# A nanobody against the F28J7.36 protein

The target, the F28J7.36 protein from fabids: MGSGAKKVLLTSNGDGISQNIAFHLVKQGCRLVLMGNEEGLRSIGEKITGAIKGAFPVEVVGMDMEEEREASFDEAVDKACRILGNLDAFVHCYTYEGNSFSLSHLYPHCR

The starting binder, a nanobody (VHH): EVQLVESGGGVVQPGGSLRLSCVASRIIVSKYIMAWYRQTPGNQRDWLATITKDGNLNYADSVKGRFTVSRDNAKNTVYLQMNSLRPEDTALYYCRDYSSNYWGQGTLVTVSS

Predicted starting complex, target first:
């Protein structure tokens, strides 16, 4: 479980669905970075990190999900990649209230 | 603001032991998730060990069985006991208050003949 841990980037608005996904990923032994509102996600990450025995600490990268500049998204992905070293999976679990938000980066990868 | 000061690093032979200390100010270590990381040049910081608020201990596979994290609430200090040290354990060791995301400045451990 440990040396082959999957490295996952998960976008989250902090809702129950993304929390459940994050919890299950960490319980399966994944290394997880949450991306979104840093303060709210850090509280979630603390809860998960504290609850699961043997877990890698959940890491958080702040991103203003209402910011539409692609450079802001790229910067956040770069930070996540530096934390993880590489990226095995990207899970987009963020819904912008009011309108669907078009994501032009379907398959981010570490560079 | 939170300050974390690591100490106890030094030069040690393979197979030796060191105990690192992390003294905290402006937080009470038992109320936060505290962790140890290490970093070699050109690499990201690697997680080593966590002590949770409830006292649960978690370790990375690379150090499990050799390193022990603990805390002394009276001294507001977190420890990393490192046994059976290997040359690959040479690194700068950091204490982290995970809950508020504060880091210390690190203490250097060198394992060499």
């Amino acid at each position: 479980m440990g040396s082959g841990a999957k490295k996952v980037l998960l976008t989250s608005n902090g809702d129950g669905i993304s929390q459940n996904i994050a919890f299950h990923l960490v319980k399966q032994g994944c290394r997880l970075v949450l991306m979104g509102n840093e303060e709210g996600l850090r509280s979630i990450g603390e809860k998960i990190t504290g609850a699961i025995k043997g877990a890698f600490p959940v890491e958080v990268v702040g991103m203003d999900m209402e910011e539409e500049r692609e450079a802001s998204f790229d910067e956040a992905v770069d930070k996540a990649c530096r934390i993880l070293g590489n990226l095995d999976a990207f899970v987009h679990c963020y819904t912008y209230e009011g309108n669907s938000f078009s994501l032009s980066h379907l398959y981010p990868h570490c560079r | 603001e939170v300050q974390l000061v690591e100490s106890g690093g030094g030069v040690v032979q393979p197979g030796g032991s060191l105990r690192l200390s992390c003294v905290a100010s402006r937080i009470i270590v038992s109320k936060y998730i505290m962790a140890w990381y290490r970093q070699t040049p050109g690499n990201q910081r690697d997680w080593l060990a966590t002590i949770t608020k409830d006292g649960n201990l978690n370790y990375a596979d690379s150090v499990k069985g050799r390193f022990t994290v603990s805390r002394d609430n009276a001294k507001n200090t977190v420890y990393l006991q490192m046994n059976s040290l290997r040359p690959e354990d040479t690194a700068l060791y950091y204490c982290r208050d995970y809950s508020s995301n504060y880091w210390g400045q690190g203490t250097l451990v060198t394992v060499s003949s």

The site comprised a target helix running through Arg42, Gly45, Glu46, Thr49 and Gly50, the following loop from Lys53 to Val58, and a strand bearing Glu59, with Arg82 of another helix at the edge. The binder met it with all three complementarity-determining regions (CDRs) and part of its framework. Residues are numbered sequentially along each chain, not by an antibody scheme. All structures and effects on binding were computed, so they are presumably reasonable guesses rather than measurements.

Each round made a replacement in the running best, initially the starting binder, and was judged against it.

## The helix face and the neighboring strand

Round 1 tried Tyr98→Trp in CDR3, and predicted binding went down sharply. The tyrosine had packed against target Gly45, Glu46, Thr49, Pro57 and Val58, and had hydrogen-bonded to Thr49 and the backbones of Gly45 and Val58. With tryptophan, the binder could not be placed reliably. The larger ring, which lacks a hydroxyl, probably could not reproduce that fit.

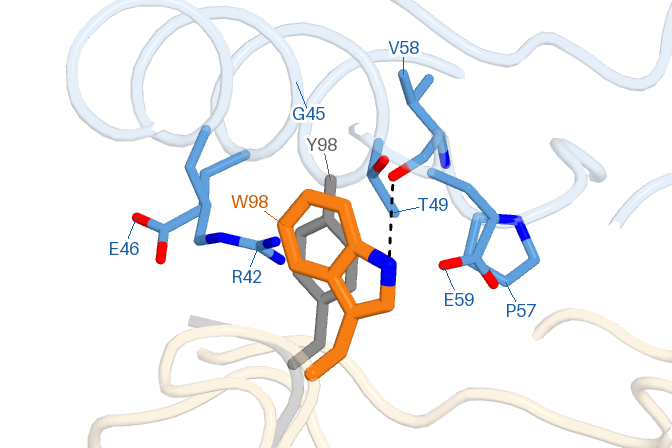
Tyr98→Trp near target Gly45, Glu46, Thr49, Pro57 and Val58, with the old side chain in gray, the new one in orange and target residues in blue. Dashes in these pictures mark polar contacts in a single prediction; the description keeps to bonds found in a majority of the models.

In round 2, Ile33→Val in CDR1 was computed to be strongly negative for binding. Isoleucine had rested against target Glu46 and Thr49, whereas the valine variant had no dependable binding mode. Valine is just one carbon smaller, which suggests that the full reach of isoleucine mattered.

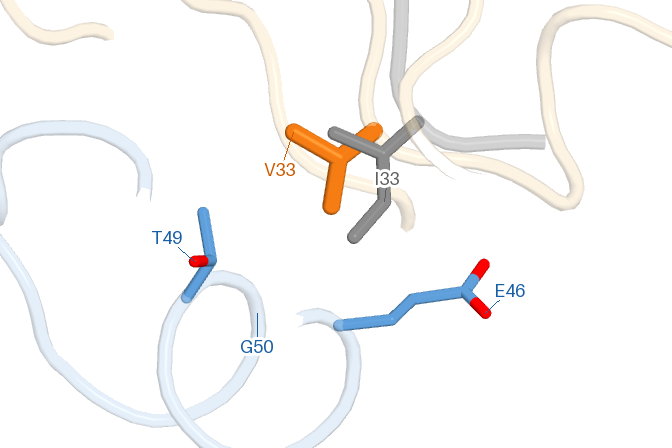
Ile33→Val beside target Glu46, Thr49 and Gly50.

The expected effect on affinity of Ser99→Tyr, in round 3, was highly detrimental. This CDR3 serine had hydrogen-bonded to target Glu46, and the variant's position on the target was uncertain. Tyrosine also offers a hydroxyl, but at the end of a rigid ring that may have been too bulky so near the helix.

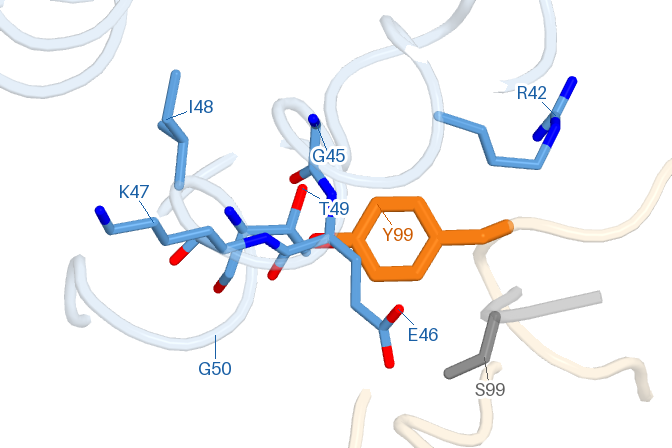
Ser99→Tyr laid onto the earlier design's pose, with the target helix from Arg42 to Gly50.

As for Arg96→Asn in round 4, the binder was predicted to bind far worse. The CDR3 arginine had formed a salt bridge with target Glu59 while lying near the like charge of target Arg42. Short, neutral asparagine left no trustworthy complex. Losing the salt bridge presumably cost more than any relief from repulsion could repay.

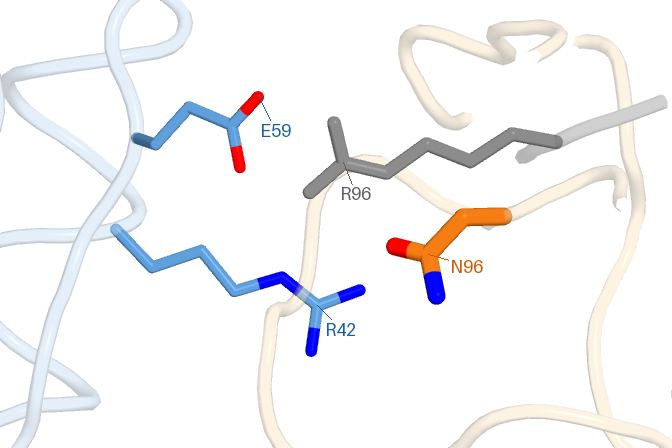
Arg96→Asn with target Arg42 and Glu59.

## CDR3 and CDR1 along the helix

Once Ser100→Glu was introduced in round 5, the design became a tighter binder in the prediction. Neither residue at this CDR3 position made lasting contact with the target, so contacts did not explain the gain. An effect on the loop's shape or overall charge was possible. Glu100 was carried forward in the new running best.

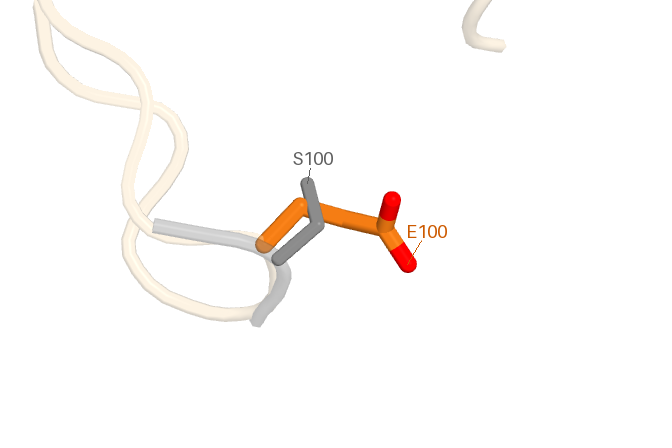
Ser100→Glu, with no target residue close enough to be drawn.

When round 6 tested Ile33→Asn, the running best was predicted to remain much the better binder. The packing on target Glu46 and Thr49 gave way to an unresolved arrangement. Asparagine is shorter and polar, and it likely made a poor partner for the carbon atoms of those side chains.

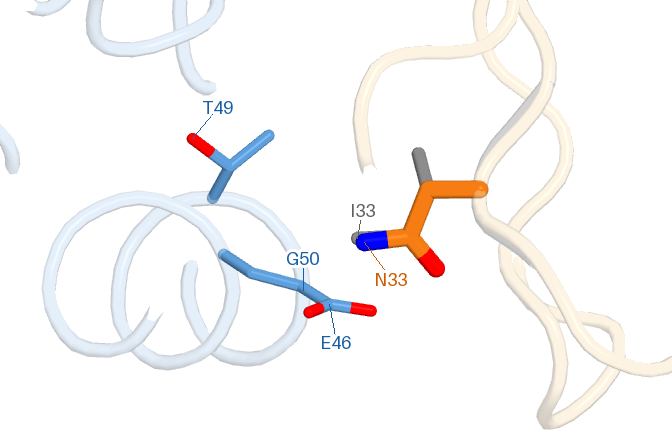
Ile33→Asn laid onto the earlier design's pose, beside target Glu46, Thr49 and Gly50.

With Ser99→Lys in round 7, predicted binding went down. Lysine exchanged the serine's hydrogen bond to target Glu46 for a salt bridge and packing against the same residue. Next door, however, binder Tyr98 lost its hydrogen bonds to Thr49 and the Gly45 backbone, along with its packing on Thr49. The longer side chain seems to have gained its charge pair by unsettling a more valuable neighbor.

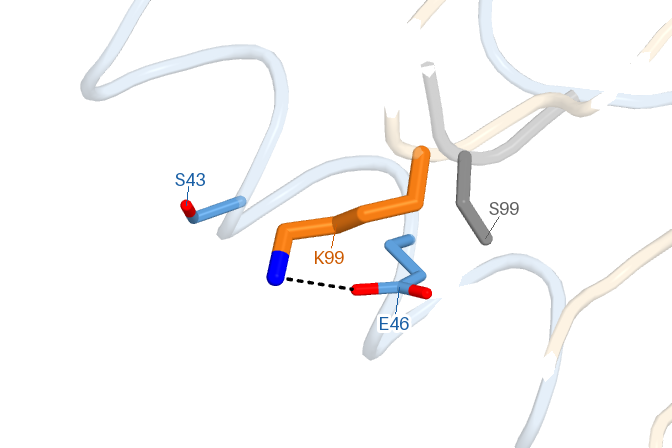
Ser99→Lys near target Ser43 and Glu46.

## CDR2 and the loop after the helix

In round 8, Asn58→Gly was computed to be positive for binding. The CDR2 asparagine had packed on target Gly54 and hydrogen-bonded to its backbone, while glycine only grazed that residue. The lost contacts could not account for an improvement, though removing the side chain may have eased crowding against the target loop. Gly58 joined Glu100 in the running best.

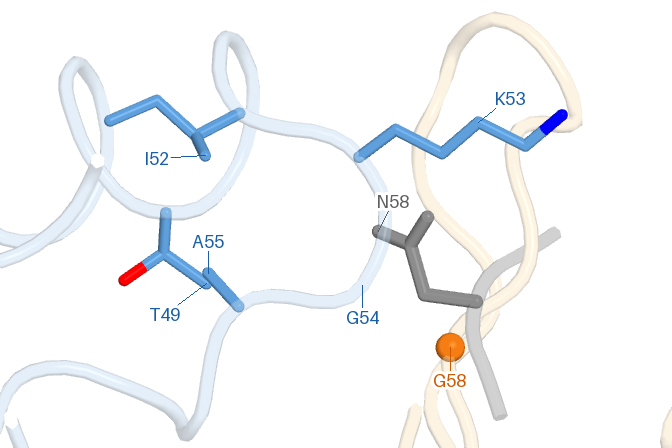
Asn58→Gly near target Thr49 and the stretch from Ile52 to Ala55.

No real effect on affinity was expected from Leu57→Ile in round 9. Leucine had only brushed target Gly54, and isoleucine made similarly faint contact with target Lys53 and Gly54. Exchanging similar hydrophobic residues at the margin apparently mattered little, and Leu57 stayed.

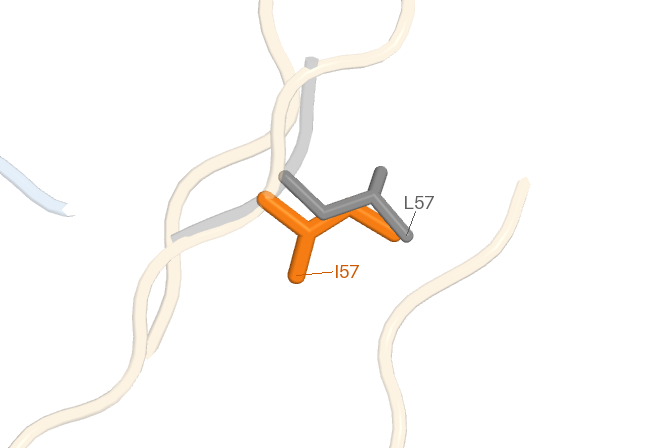
Leu57→Ile, with no target residue near enough to be shown.

## CDR3 between the helix and the loop

Round 10 brought Tyr98→Val, and the modelled binder ended up binding much worse. The tyrosine had spanned target residues from the helix to Pro57 and Val58, but no convincing complex emerged with valine. A small aliphatic side chain could presumably neither cover that surface nor replace the hydroxyl.

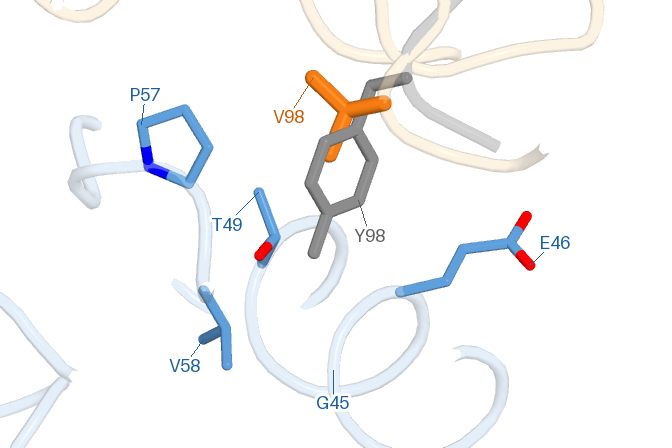
Tyr98→Val with target Gly45, Glu46, Thr49, Pro57 and Val58.

Once Ser99→Tyr was introduced again in round 11, now alongside Gly58 and Glu100, the design became a far weaker predicted binder. The serine had both packed on and hydrogen-bonded to target Glu46, and tyrosine again left the docking uncertain. Together with the lysine result, this suggested little room for a large side chain.

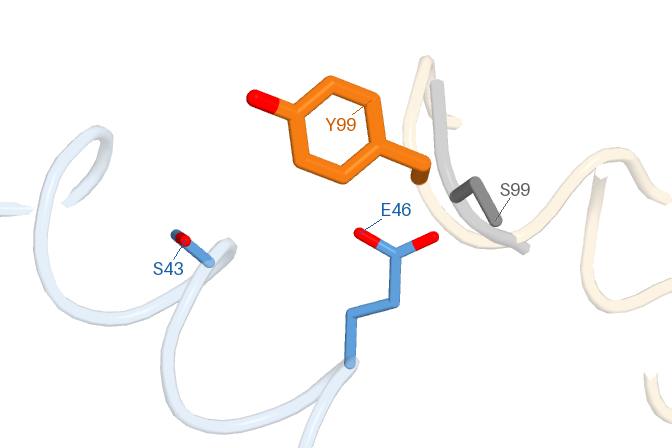
Ser99→Tyr near target Ser43 and Glu46.

Against Tyr98→His in round 12, the running best was computed to be the better binder by a wide margin. Histidine kept the packing on target Pro57 and the hydrogen bond to the Val58 backbone, but lost the tyrosine's contacts with Gly45, Glu46 and Thr49 and its packing on Val58. Binder Thr52 gained packing on target Gly50, evidently too little to compensate. The smaller ring seemed unable to hold helix and loop together.

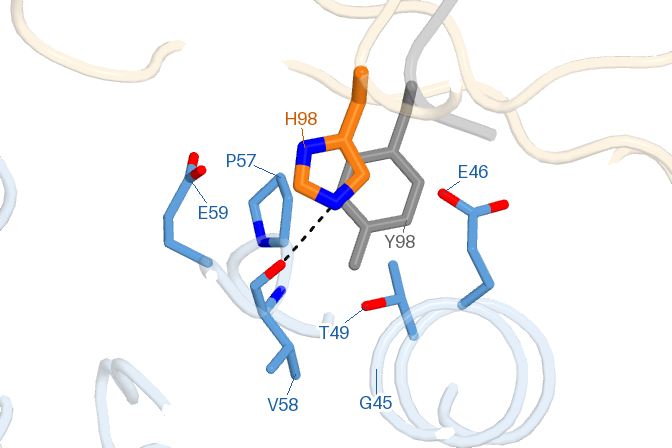
Tyr98→His with target Gly45, Glu46, Thr49 and Pro57 to Glu59.

## Along the helix, from Gly50 to Arg42

Round 13 tried Thr52→Ala in CDR2, and predicted binding fell. Threonine had lightly touched target Thr49 and Gly50, whereas alanine kept no consistent contact. Even that marginal reach toward the end of the helix appeared to be worth something.

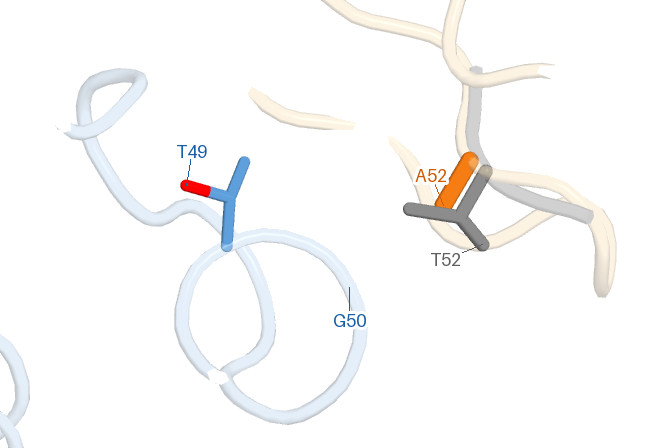
Thr52→Ala beside target Thr49 and Gly50.

The computed outcome of Tyr98→Ile, in round 14, was strongly negative for binding. Of the tyrosine's packing and hydrogen bonds, only the packing on target Pro57 survived. Hydrophobicity alone was apparently insufficient at a position that had also engaged polar groups on the target.

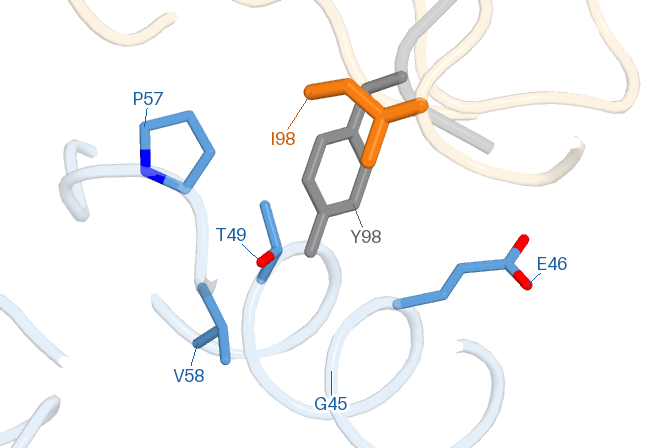
Tyr98→Ile with target Gly45, Glu46, Thr49, Pro57 and Val58.

In round 15, the expected effect of Ile33→Lys on affinity was severely detrimental. Lysine might in principle have paired with target Glu46, but the isoleucine's packing on Glu46 and Thr49 was not succeeded by any well-defined interface. Taken with valine and asparagine, this implied a need for a nonpolar side chain of closely matched size.

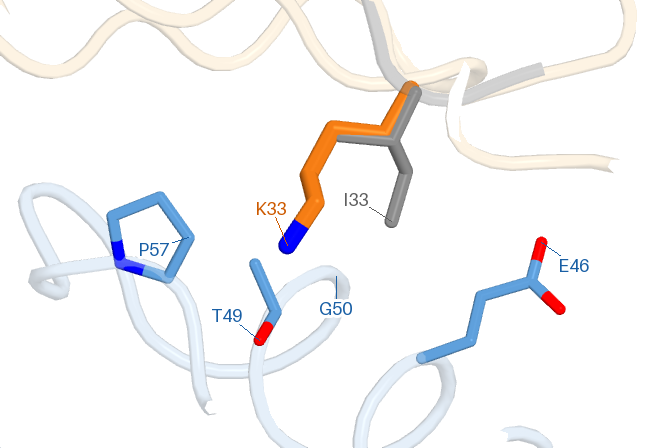
Ile33→Lys laid onto the earlier design's pose, near target Glu46, Thr49, Gly50 and Pro57.

As for Asn101→Glu in round 16, the design was predicted to bind far worse. The CDR3 asparagine had packed on target Arg42, and with glutamate the binder's placement became unreliable, although the opposite charges might have attracted. The contacts did not reveal why. Repulsion from target Glu38 or from the binder's own Glu100 was one possibility.

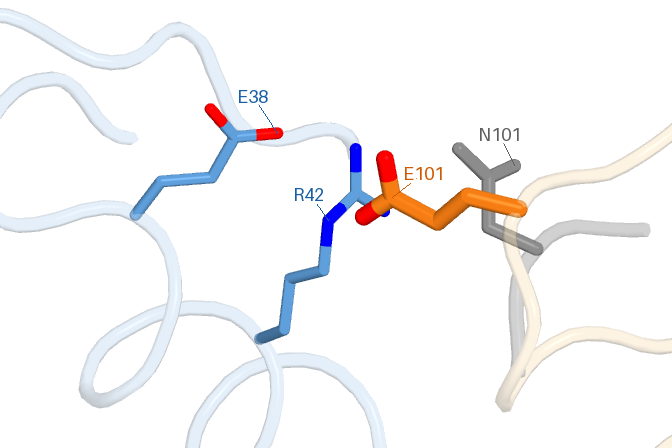
Asn101→Glu laid onto the earlier design's pose, with target Glu38 and Arg42.

Once Thr52→His was introduced in round 17, the design became a tighter predicted binder. Where threonine had only skimmed target Thr49 and Gly50, histidine packed against Thr49 and target Lys53, and binder Asp54 gained a salt bridge to that lysine. The larger side chain probably filled space at the end of the helix, consistent with the loss seen for alanine. His52 was kept.

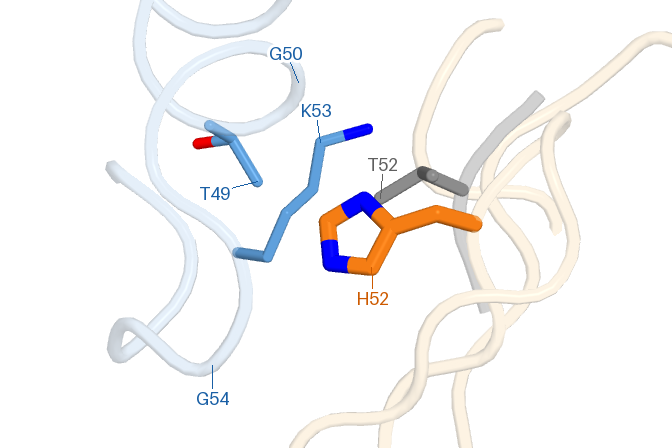
Thr52→His with target Thr49, Gly50, Lys53 and Gly54.

## The complete interface

The best design overall carried Thr52→His + Asn58→Gly + Ser100→Glu. It was predicted to bind far better than the starting nanobody, and its interface was modelled with confidence.

Its sequence: EVQLVESGGGVVQPGGSLRLSCVASRIIVSKYIMAWYRQTPGNQRDWLATIHKDGNLGYADSVKGRFTVSRDNAKNTVYLQMNSLRPEDTALYYCRDYSENYWGQGTLVTVSS

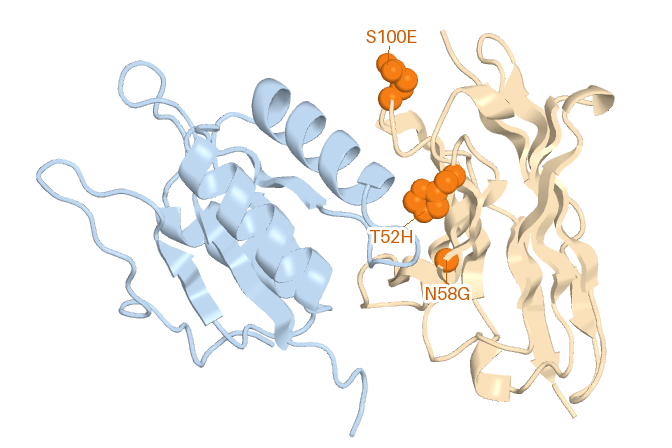
The whole final complex, with the target in pale blue, the binder in pale orange and the side chains that differ from the start as orange spheres.

## What the target wants from a binder

The predictions favored a closely fitted core on the helix and adjoining loop. Binder position 98 needed tyrosine, whose ring and hydrogen bonds linked target Gly45, Glu46 and Thr49 with Pro57 and Val58. Position 33 needed the nonpolar bulk of isoleucine against Glu46 and Thr49. Small, polar Ser99 suited target Glu46, long, positive Arg96 suited Glu59, and neutral Asn101 suited Arg42.

Other contacts were present in both the starting and final designs but were never tested. Binder Lys53 paired with target Glu46, and in the framework Tyr37 hydrogen-bonded to target Glu59, Trp47 packed on Phe56 and Pro57, and Gln44 packed on Arg82.

The predicted gains came from around this core. They favored histidine at binder position 52, reaching target Thr49 and Lys53 with support from binder Asp54, glycine at 58 beside the target loop, and glutamate at 100, for reasons the contacts left open. Position 57 accepted leucine or isoleucine. The predictions argued against resizing Tyr98 or Ile33, enlarging Ser99, shrinking position 52 or removing the charge of Arg96. They also argued against adding a charge at 33, 99 or 101 merely because an opposite one lay nearby on the target.